The surface of Partner of bursicon, from Araneoidea, poses a mixed chemical problem. Hydrophobic side chains that benefit from being covered lie among charged and polar groups that need water or a hydrogen-bonding partner. A binder has to shield the first kind without stranding the second.

The target sequence is: MPKKMTSNFANYLLITWYTFLLINQVCSREQNEVEVAEVVAAMKDACETLPSTIQVTKEEYDDLGNVVRSCEGTIGVTKCEGTCTSQIQPSVVTPTGFLKDCHCCRETWMRQREILLTDCYTQDGKRIFGQQGTMVIHLKEPEACACHKCGL

The starting design, a 68-residue minibinder, is: DLEIIEIEIYEDDDGYILEMKITFDDGSYIFIAMLKKEGNKLYYRAWFFDKNGTITKEPIDFIVEDNN

In silico complex, binder last:
Amino acid sequence: MPKKMTSNFANYLLITWYTFLLINQVCSREQNEVEVAEVVAAMKDACETLPSTIQVTKEEYDDLGNVVRSCEGTIGVTKCEGTCTSQIQPSVVTPTGFLKDCHCCRETWMRQREILLTDCYTQDGKRIFGQQGTMVIHLKEPEACACHKCGL
Amino acid sequence: DLEIIEIEIYEDDDGYILEMKITFDDGSYIFIAMLKKEGNKLYYRAWFFDKNGTITKEPIDFIVEDNN
């Protein structure tokens, strides 16, 4: 997409210069990336933390309930997905006559994320820039998934 | 060793940069937006994101002086 450029050349150069410095800072920093070690699941368990994508739309309202702006974004998230081994066996000590050992694929813990939505629009669909052109939202997603007893 | 794969720039009618997004080859990106303009000073904020859109560190504020 061609980008319109107009005659404020000095401003453009200065922002590019600061951007270059920011890029150098990012590129030179050692990232502490915790590689998720592959958990060797117990036999037949296949519960995993997997990547997923969601579309988020968030509206902001005024005191009268009218939409002031609508912000959106496509966010990479995580999900828990898979199968877990469960067992029911006879028992003479339970009221049901069975012992149940049920496991569900679900979060070991959740993490909270701070997300910036950068595509904000007026009710008319006009793009908003400046301070009202961004919106911070918070969401929770699974950080780790495993087979856990159901109901816990 | 990140490489830039895309730079997107939006300008206002006077040619001042409103937003800039720099995307790297691992999907991470920097987003820069103008917060305000007062006199000859343009106030910007840069956010840093991983490929999933999560803010990875504190935003940085900086000022560009327009010395036209």

All structures and binding outcomes described here are computed predictions, and none has been measured. Each step makes one or more substitutions in the incumbent, the best design so far. Target residues are always identified as such, and all others belong to the binder.

## Step 1: Y29W

Y29, in strand 3, has no stable contact with the target. What does the larger ring of Y29W do?

The modelled interface is essentially unchanged, so the starting design remains the incumbent. W29 does not engage the target either, which probably explains the indifference, although T54 stops resting against target R113.

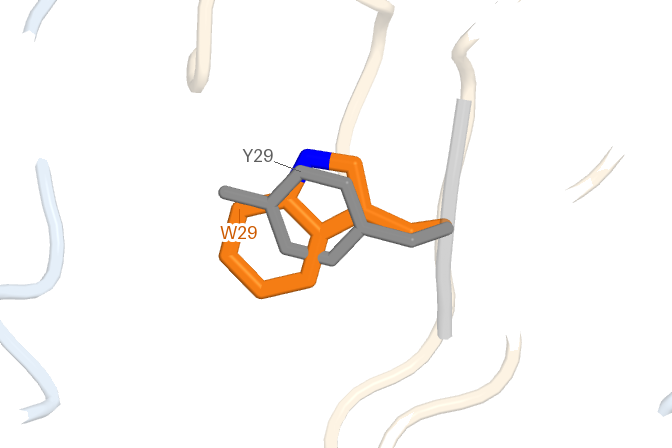
Y29W, with the old side chain gray and the new one orange; target residues, blue in close-ups, are too distant to appear here. Each close-up shows one of several predicted models, with close polar atoms joined by dashes; the text counts only contacts that most of the models share.

## Step 2: L35K

L35, also in strand 3, only grazes target Q131. How does the design respond to L35K?

The modelled interface improves, and L35K is carried forward. K35 lies against target Q131, and its neighbor M34 forms a backbone-to-backbone hydrogen bond with the same residue. A33 now meets target G130, whose backbone hydrogen-bonds to E19. Elsewhere, T54 loses its packing against target R113, and I55 its backbone bond to target E114. A polar side chain plausibly suits the surroundings of a glutamine better than leucine does.

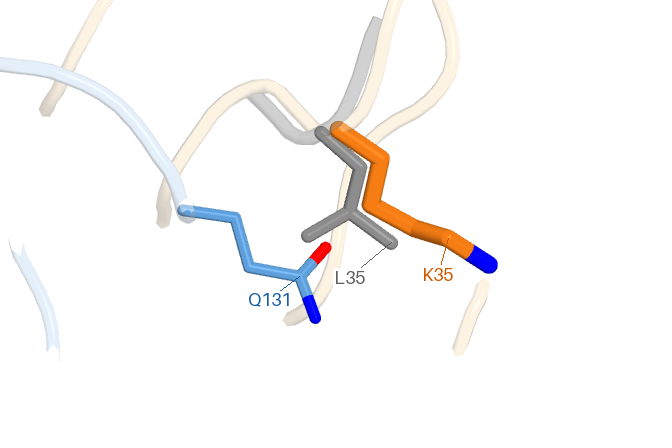
L35K beside target Q131.

## Step 3: Y10E, W47Y and G53P

Y10 in strand 1 rests on target F129, W47 in strand 4 covers target L116, and loop residue G53 brushes target R113 and I115. What follows from combining Y10E, W47Y and G53P?

The variant is inferior by the score and is set aside. It cannot be placed reliably on the target. Losing an aromatic contact, shrinking another and stiffening a loop could each contribute, but their effects are not separated.

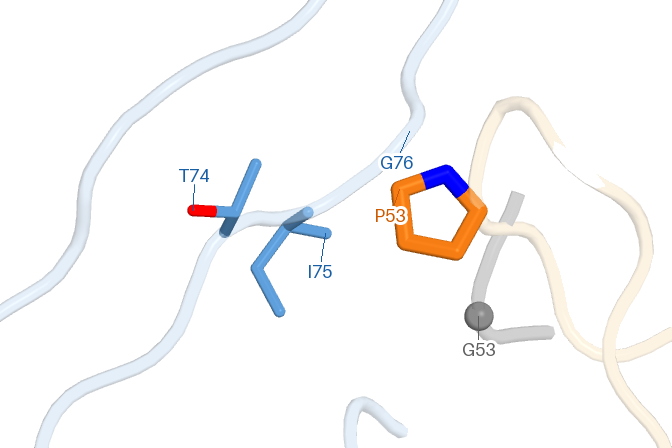
G53P with target T74, I75 and G76.

## Step 4: F62K

F62, in strand 5, lies against target Y18. What happens when F62K exchanges its ring for a charged chain?

The result is level by the score, and the incumbent stays. The binder shifts, with K62 touching target W17 instead. The original aromatic pairing therefore seems dispensable.

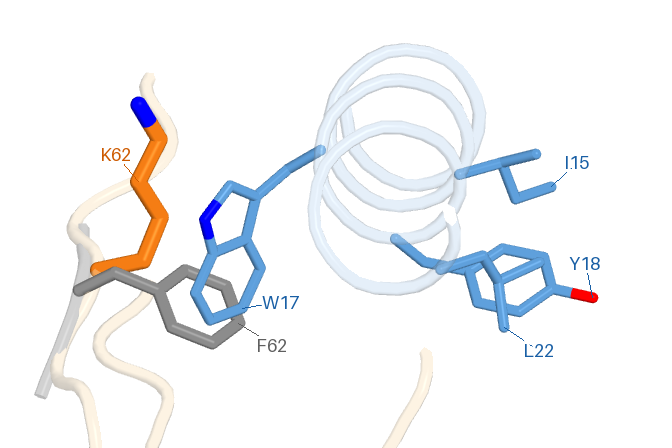
F62K with target I15, W17, Y18 and L22.

## Step 5: D66Y

D66 sits in a loop near the binder's C-terminus, without a lasting target contact. Does D66Y make a difference?

Yes, the modelled interface deteriorates, and D66 is retained. No dependable binding arrangement emerges for the variant. The contacts do not explain this result.

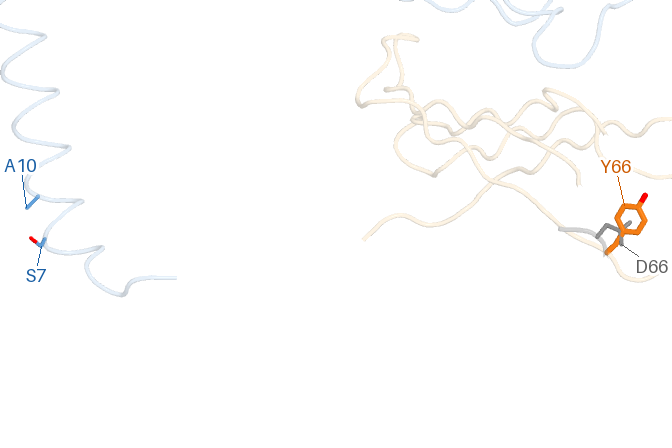
D66Y with target S7 and A10.

## Step 6: L18F, F48I and N52G

L18 in strand 2 touches target F129, and F48 in strand 4 touches target L22 and V26. Loop residue N52 sits against target G76, their backbones hydrogen-bonded. How do L18F, F48I and N52G fare together?

They are far inferior by the score and are discarded. The binder's placement becomes uncertain. Two hydrophobic contacts change shape while glycine may loosen the loop, so no single substitution can be blamed.

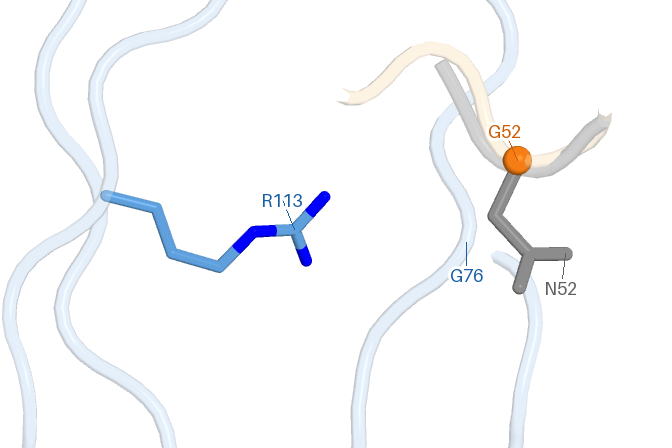
N52G with target G76 and R113.

## Step 7: L18Y

What if the leucine resting on target F129 is the only residue changed, through L18Y?

The modelled interface deteriorates sharply, and the incumbent keeps L18. Again there is no trustworthy placement, but here one substitution is responsible. Leucine's compact, branched shape probably fits against the target ring in a way that the bulkier tyrosine cannot, which may also apply to phenylalanine in step 6.

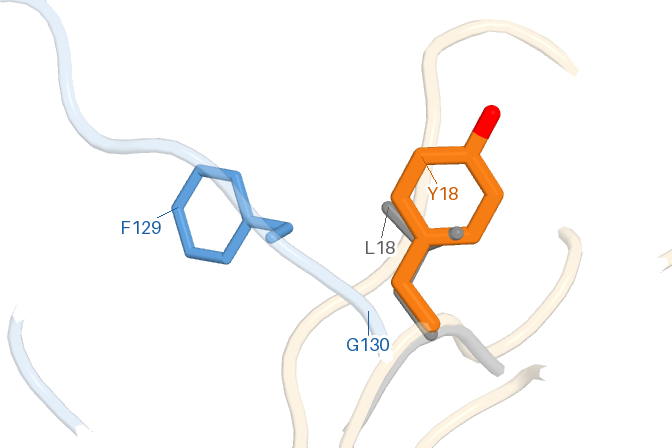
L18Y beside target F129 and G130.

## Step 8: I17F and I63V

Loop residue I17 contacts target Y12 and I15, while the backbone of I63 in strand 5 hydrogen-bonds to target Y18. What comes of I17F with I63V?

By the score, little changes, and neither is adopted. Neither new residue holds a target contact, while W47 gains one with target Q131. This suggests that these contacts with the target's N-terminal segment contribute little.

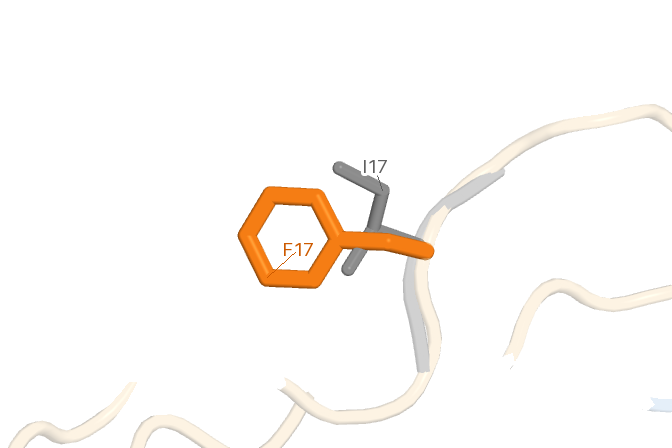
I17F, with the old binder laid onto the new pose and no target residue near enough to draw.

## Step 9: L2Q and K35D

L2, in a loop, skims target C27, and K35 lies against target Q131. What is the effect of L2Q together with the charge reversal K35D?

This design is superior by the score and becomes the incumbent. Q2 has no stable target contact. D35 stays against target Q131, which now also touches A33 and W47 and hydrogen-bonds to the backbone of A33. Either substitution could supply the gain, but position 35 evidently does not require a positive charge. Polarity may matter more.

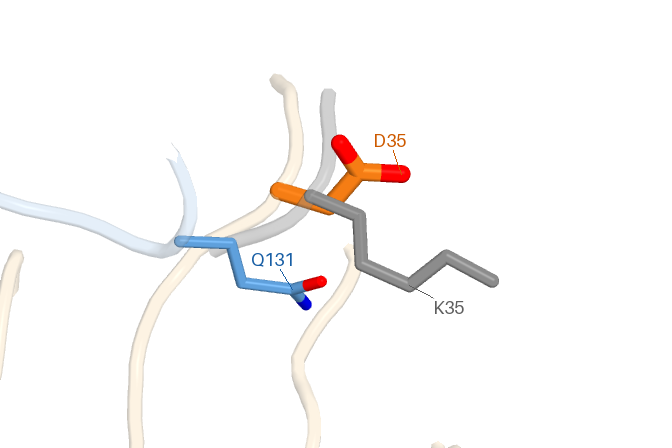
K35D beside target Q131.

## Step 10: M34Y

M34, in strand 3, bonds backbone to backbone with target Q131. How does M34Y compare?

The modelled interface holds about even, so M34 stays. Y34 preserves the bond as the binder shifts. R45 gains contact with target Q131 and I55 with target E114, while A33 loses its hydrogen bond to target Q131. An interaction made through the backbone can plausibly accommodate different side chains.

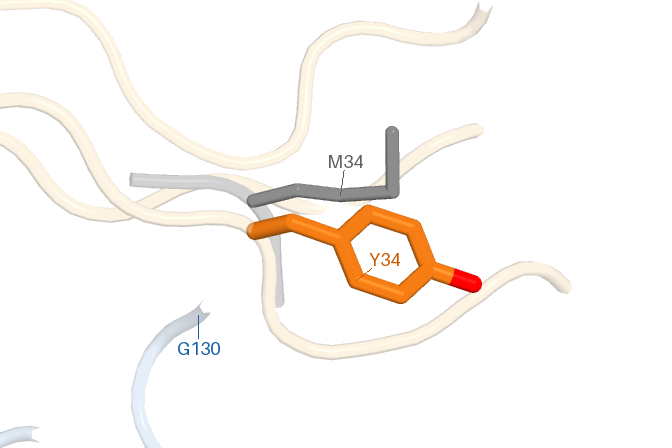
M34Y with target G130.

## Step 11: E19D, M20I and M34Q

E19 in strand 2 forms a salt bridge with target R127, touches target F129 and hydrogen-bonds to the backbone of target G130. Its neighbor M20 now has no steady partner on the target, and M34 has its backbone bond to target Q131. Where do E19D, M20I and M34Q lead?

The modelled interface deteriorates, and the incumbent stands. The shorter D19 loses the salt bridge but keeps its other contacts, I20 remains unengaged, and Q34 retains the backbone bond. A33 loses its hydrogen bond to target Q131. The cost could lie in these losses or in changes within the binder's own sheet.

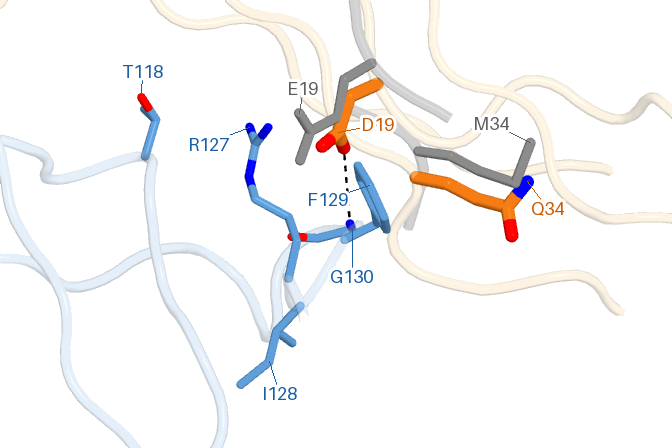
E19D and M34Q with target T118, R127, I128, F129 and G130.

## Step 12: Y10E, E11Y and L18D

Y10 and L18 both lean on target F129, whereas E11 in strand 1 currently has no stable target contact. What results from Y10E, E11Y and L18D?

The variant is far inferior by the score and is dropped. Its position on the target is unresolved. A likely reason is that two carboxylates, which are costly to remove from water, replace side chains that covered a hydrophobic ring.

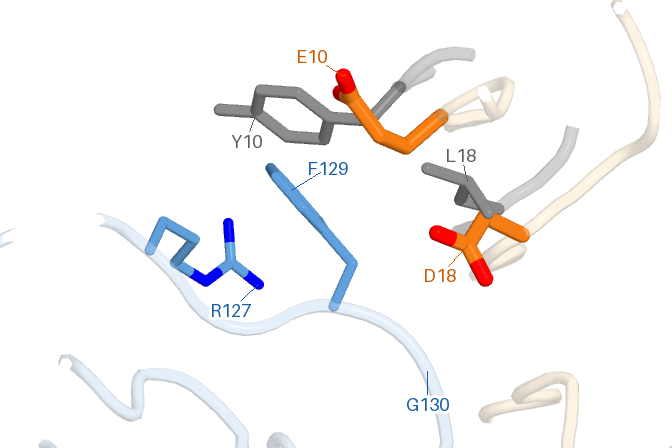
L18D and Y10E with target R127, F129 and G130.

## Step 13: Y10W, E19D and F49M

Y10 and E19 touch target F129, with E19 also bonding to target R127 and G130. F49 in strand 4 rests on target L116. What do Y10W, E19D and F49M produce?

The modelled interface improves greatly, and all three enter the incumbent. W10 and D19 contact target F129, and M49 contacts target L116. D19 keeps the bond to target G130 but lacks the salt bridge. The binder shifts, bringing F31 against target L116, R45 against target Q131 and W47 against target T134, while A33 gives up its hydrogen bond to target Q131.

Tryptophan's broader ring and methionine's flexibility may allow a closer hydrophobic fit, though neither is tested alone.

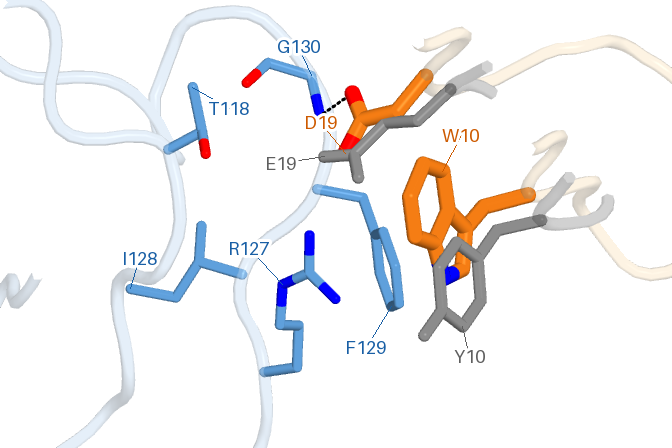
E19D and Y10W with target T118, R127, I128, F129 and G130.

## Step 14: D35P and N52D

D35 touches target Q131. N52 sits against target G76 and uses its backbone to hydrogen-bond to target G76 and R113. How does the design take D35P with N52D?

It is far inferior by the score, and both are rejected. The new residues keep those contacts, yet target Q131 loses its backbone bond with M34 and its packing with A33 and R45. These losses suggest that proline distorts strand 3, although a cost from the new charge at position 52 cannot be excluded.

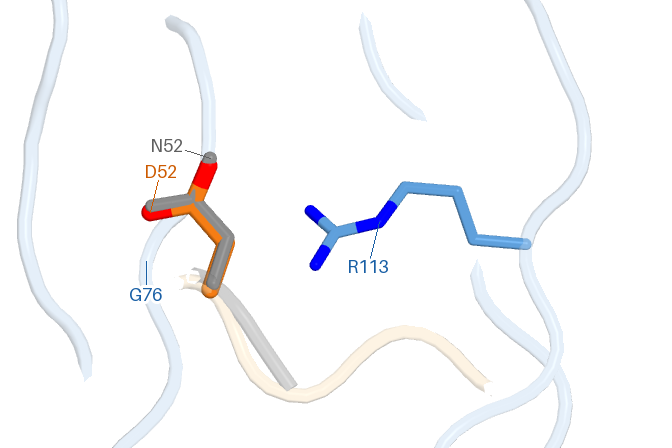
N52D with target G76 and R113.

## Step 15: W10D, A33V and T54N

W10 covers target F129, A33 in strand 3 fits against target G130 and Q131, and loop residue T54 touches and hydrogen-bonds to target R113. What happens with W10D, A33V and T54N?

The modelled interface deteriorates severely, leaving the incumbent in place. D10 still touches target F129, N54 preserves the threonine's contacts, and V33 meets only target G130. D10 and D19 gain salt bridges to target R127, D35 a hydrogen bond to target Q131, and W47 a contact with target V136. However, D19 loses its bond to target G130, and target Q131 loses its bond to M34 and its contact with R45.

The added salt bridges apparently cannot offset the missing tryptophan ring, crowding by valine, or both.

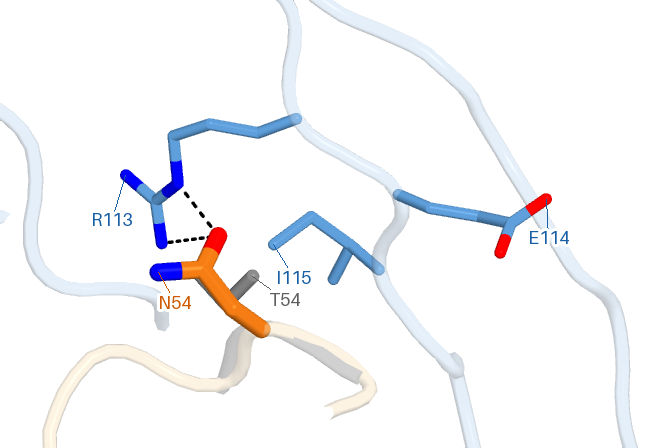
T54N with target R113, E114 and I115.

## Step 16: I55N

Loop residue I55 nestles against target E114, I115, L116 and V136, and bonds backbone to backbone with target E114. What does the similarly sized but polar side chain of I55N do?

This substitution alone makes the design far inferior by the score, so I55 stays. N55 merely grazes target E114, and T54 no longer lies against target R113. Isoleucine probably anchors the loop on a hydrophobic patch that an amide suits poorly.

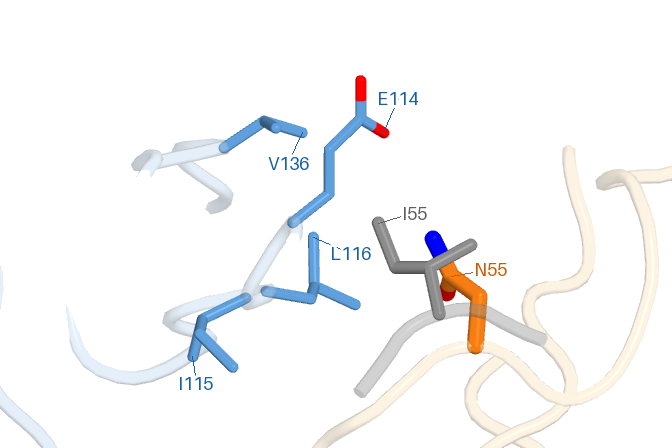
I55N with target E114, I115, L116 and V136.

## Step 17: D19E

D19 touches target F129 and hydrogen-bonds to the backbone of target G130. Does restoring the longer acid through D19E matter?

The two designs are comparable by the score, and D19 is kept. E19 maintains both contacts and regains the salt bridge to target R127, which thus seems to add little. This also suggests that the gain in step 13 comes from Y10W, F49M or both.

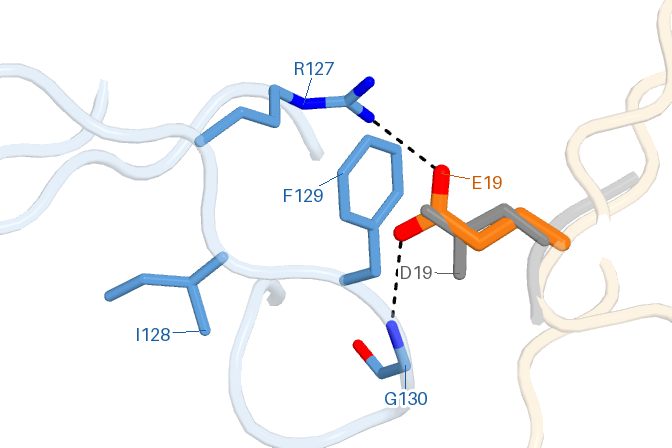
D19E with target R127, I128, F129 and G130.

## Step 18: D35S and W47S

D35 contacts target Q131, while W47 spans target L116, Q131 and T134. What is the outcome of D35S with W47S?

The modelled interface comes out about equal, and the incumbent is retained. The binder shifts, leaving S35 just brushing target Q131 and S47 just brushing target L116. F31 loses its packing against target L116, and A33 against target Q131. The contacts do not explain why these losses cost so little.

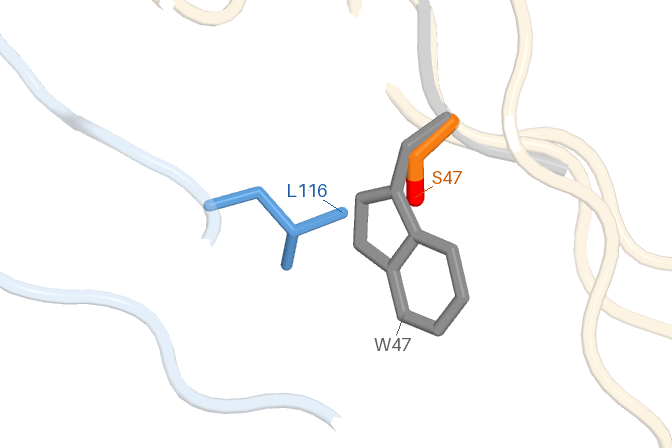
W47S beside target L116, with the old binder laid onto the new pose.

## What this target wants from a binder

The best design overall is the one from step 13, which is far superior to the start by the score. It carries L2Q, Y10W, E19D, L35D and F49M.

Its sequence is: DQEIIEIEIWEDDDGYILDMKITFDDGSYIFIAMDKKEGNKLYYRAWFMDKNGTITKEPIDFIVEDNN

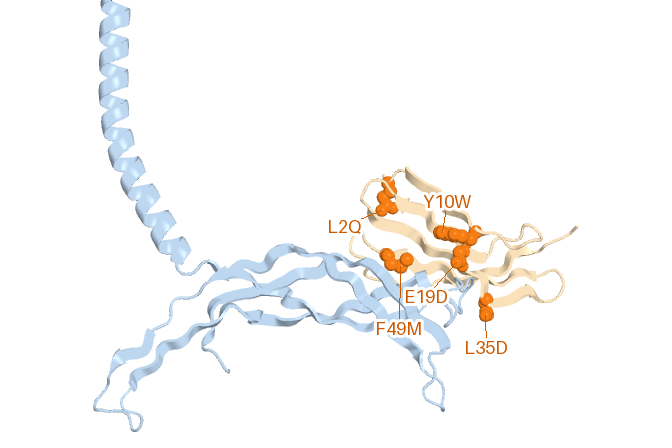
The whole final complex, with the target pale blue, the binder pale orange and the side chains that differ from the start as orange spheres.

Its confidently predicted interface covers two hydrophobic areas and retains none of the starting contacts with the target's N-terminal segment. At target F129, in a loop, the predictions favor leucine at binder position 18 and appear to favor a broad aromatic ring at position 10. On the target strands bearing L116 and V136, they favor hydrophobic I55, accompanied by F31, M49 and the seemingly replaceable W47. The evidence is clearest for L18 and I55, each of which is changed in isolation.

Around these areas, the favored design relies on hydrogen bonds involving the backbone: D19 to target G130, M34 to target Q131, N52 to target G76 and R113, and I55 to target E114. The predictions accept either acid at position 19 and favor a polar residue at 35, with a small alanine retained at 33.

They disfavor tyrosine at position 18 and asparagine at 55. On the less direct evidence of combined substitutions, they also argue against acids at 10 or 18, valine at 33 and proline at 35. Keeping D66 is favored over tyrosine, for no evident reason at the interface. Overall, predicted binding seems to gain more from well-fitted hydrophobic side chains and intact backbone bonds than from salt bridges to target R127.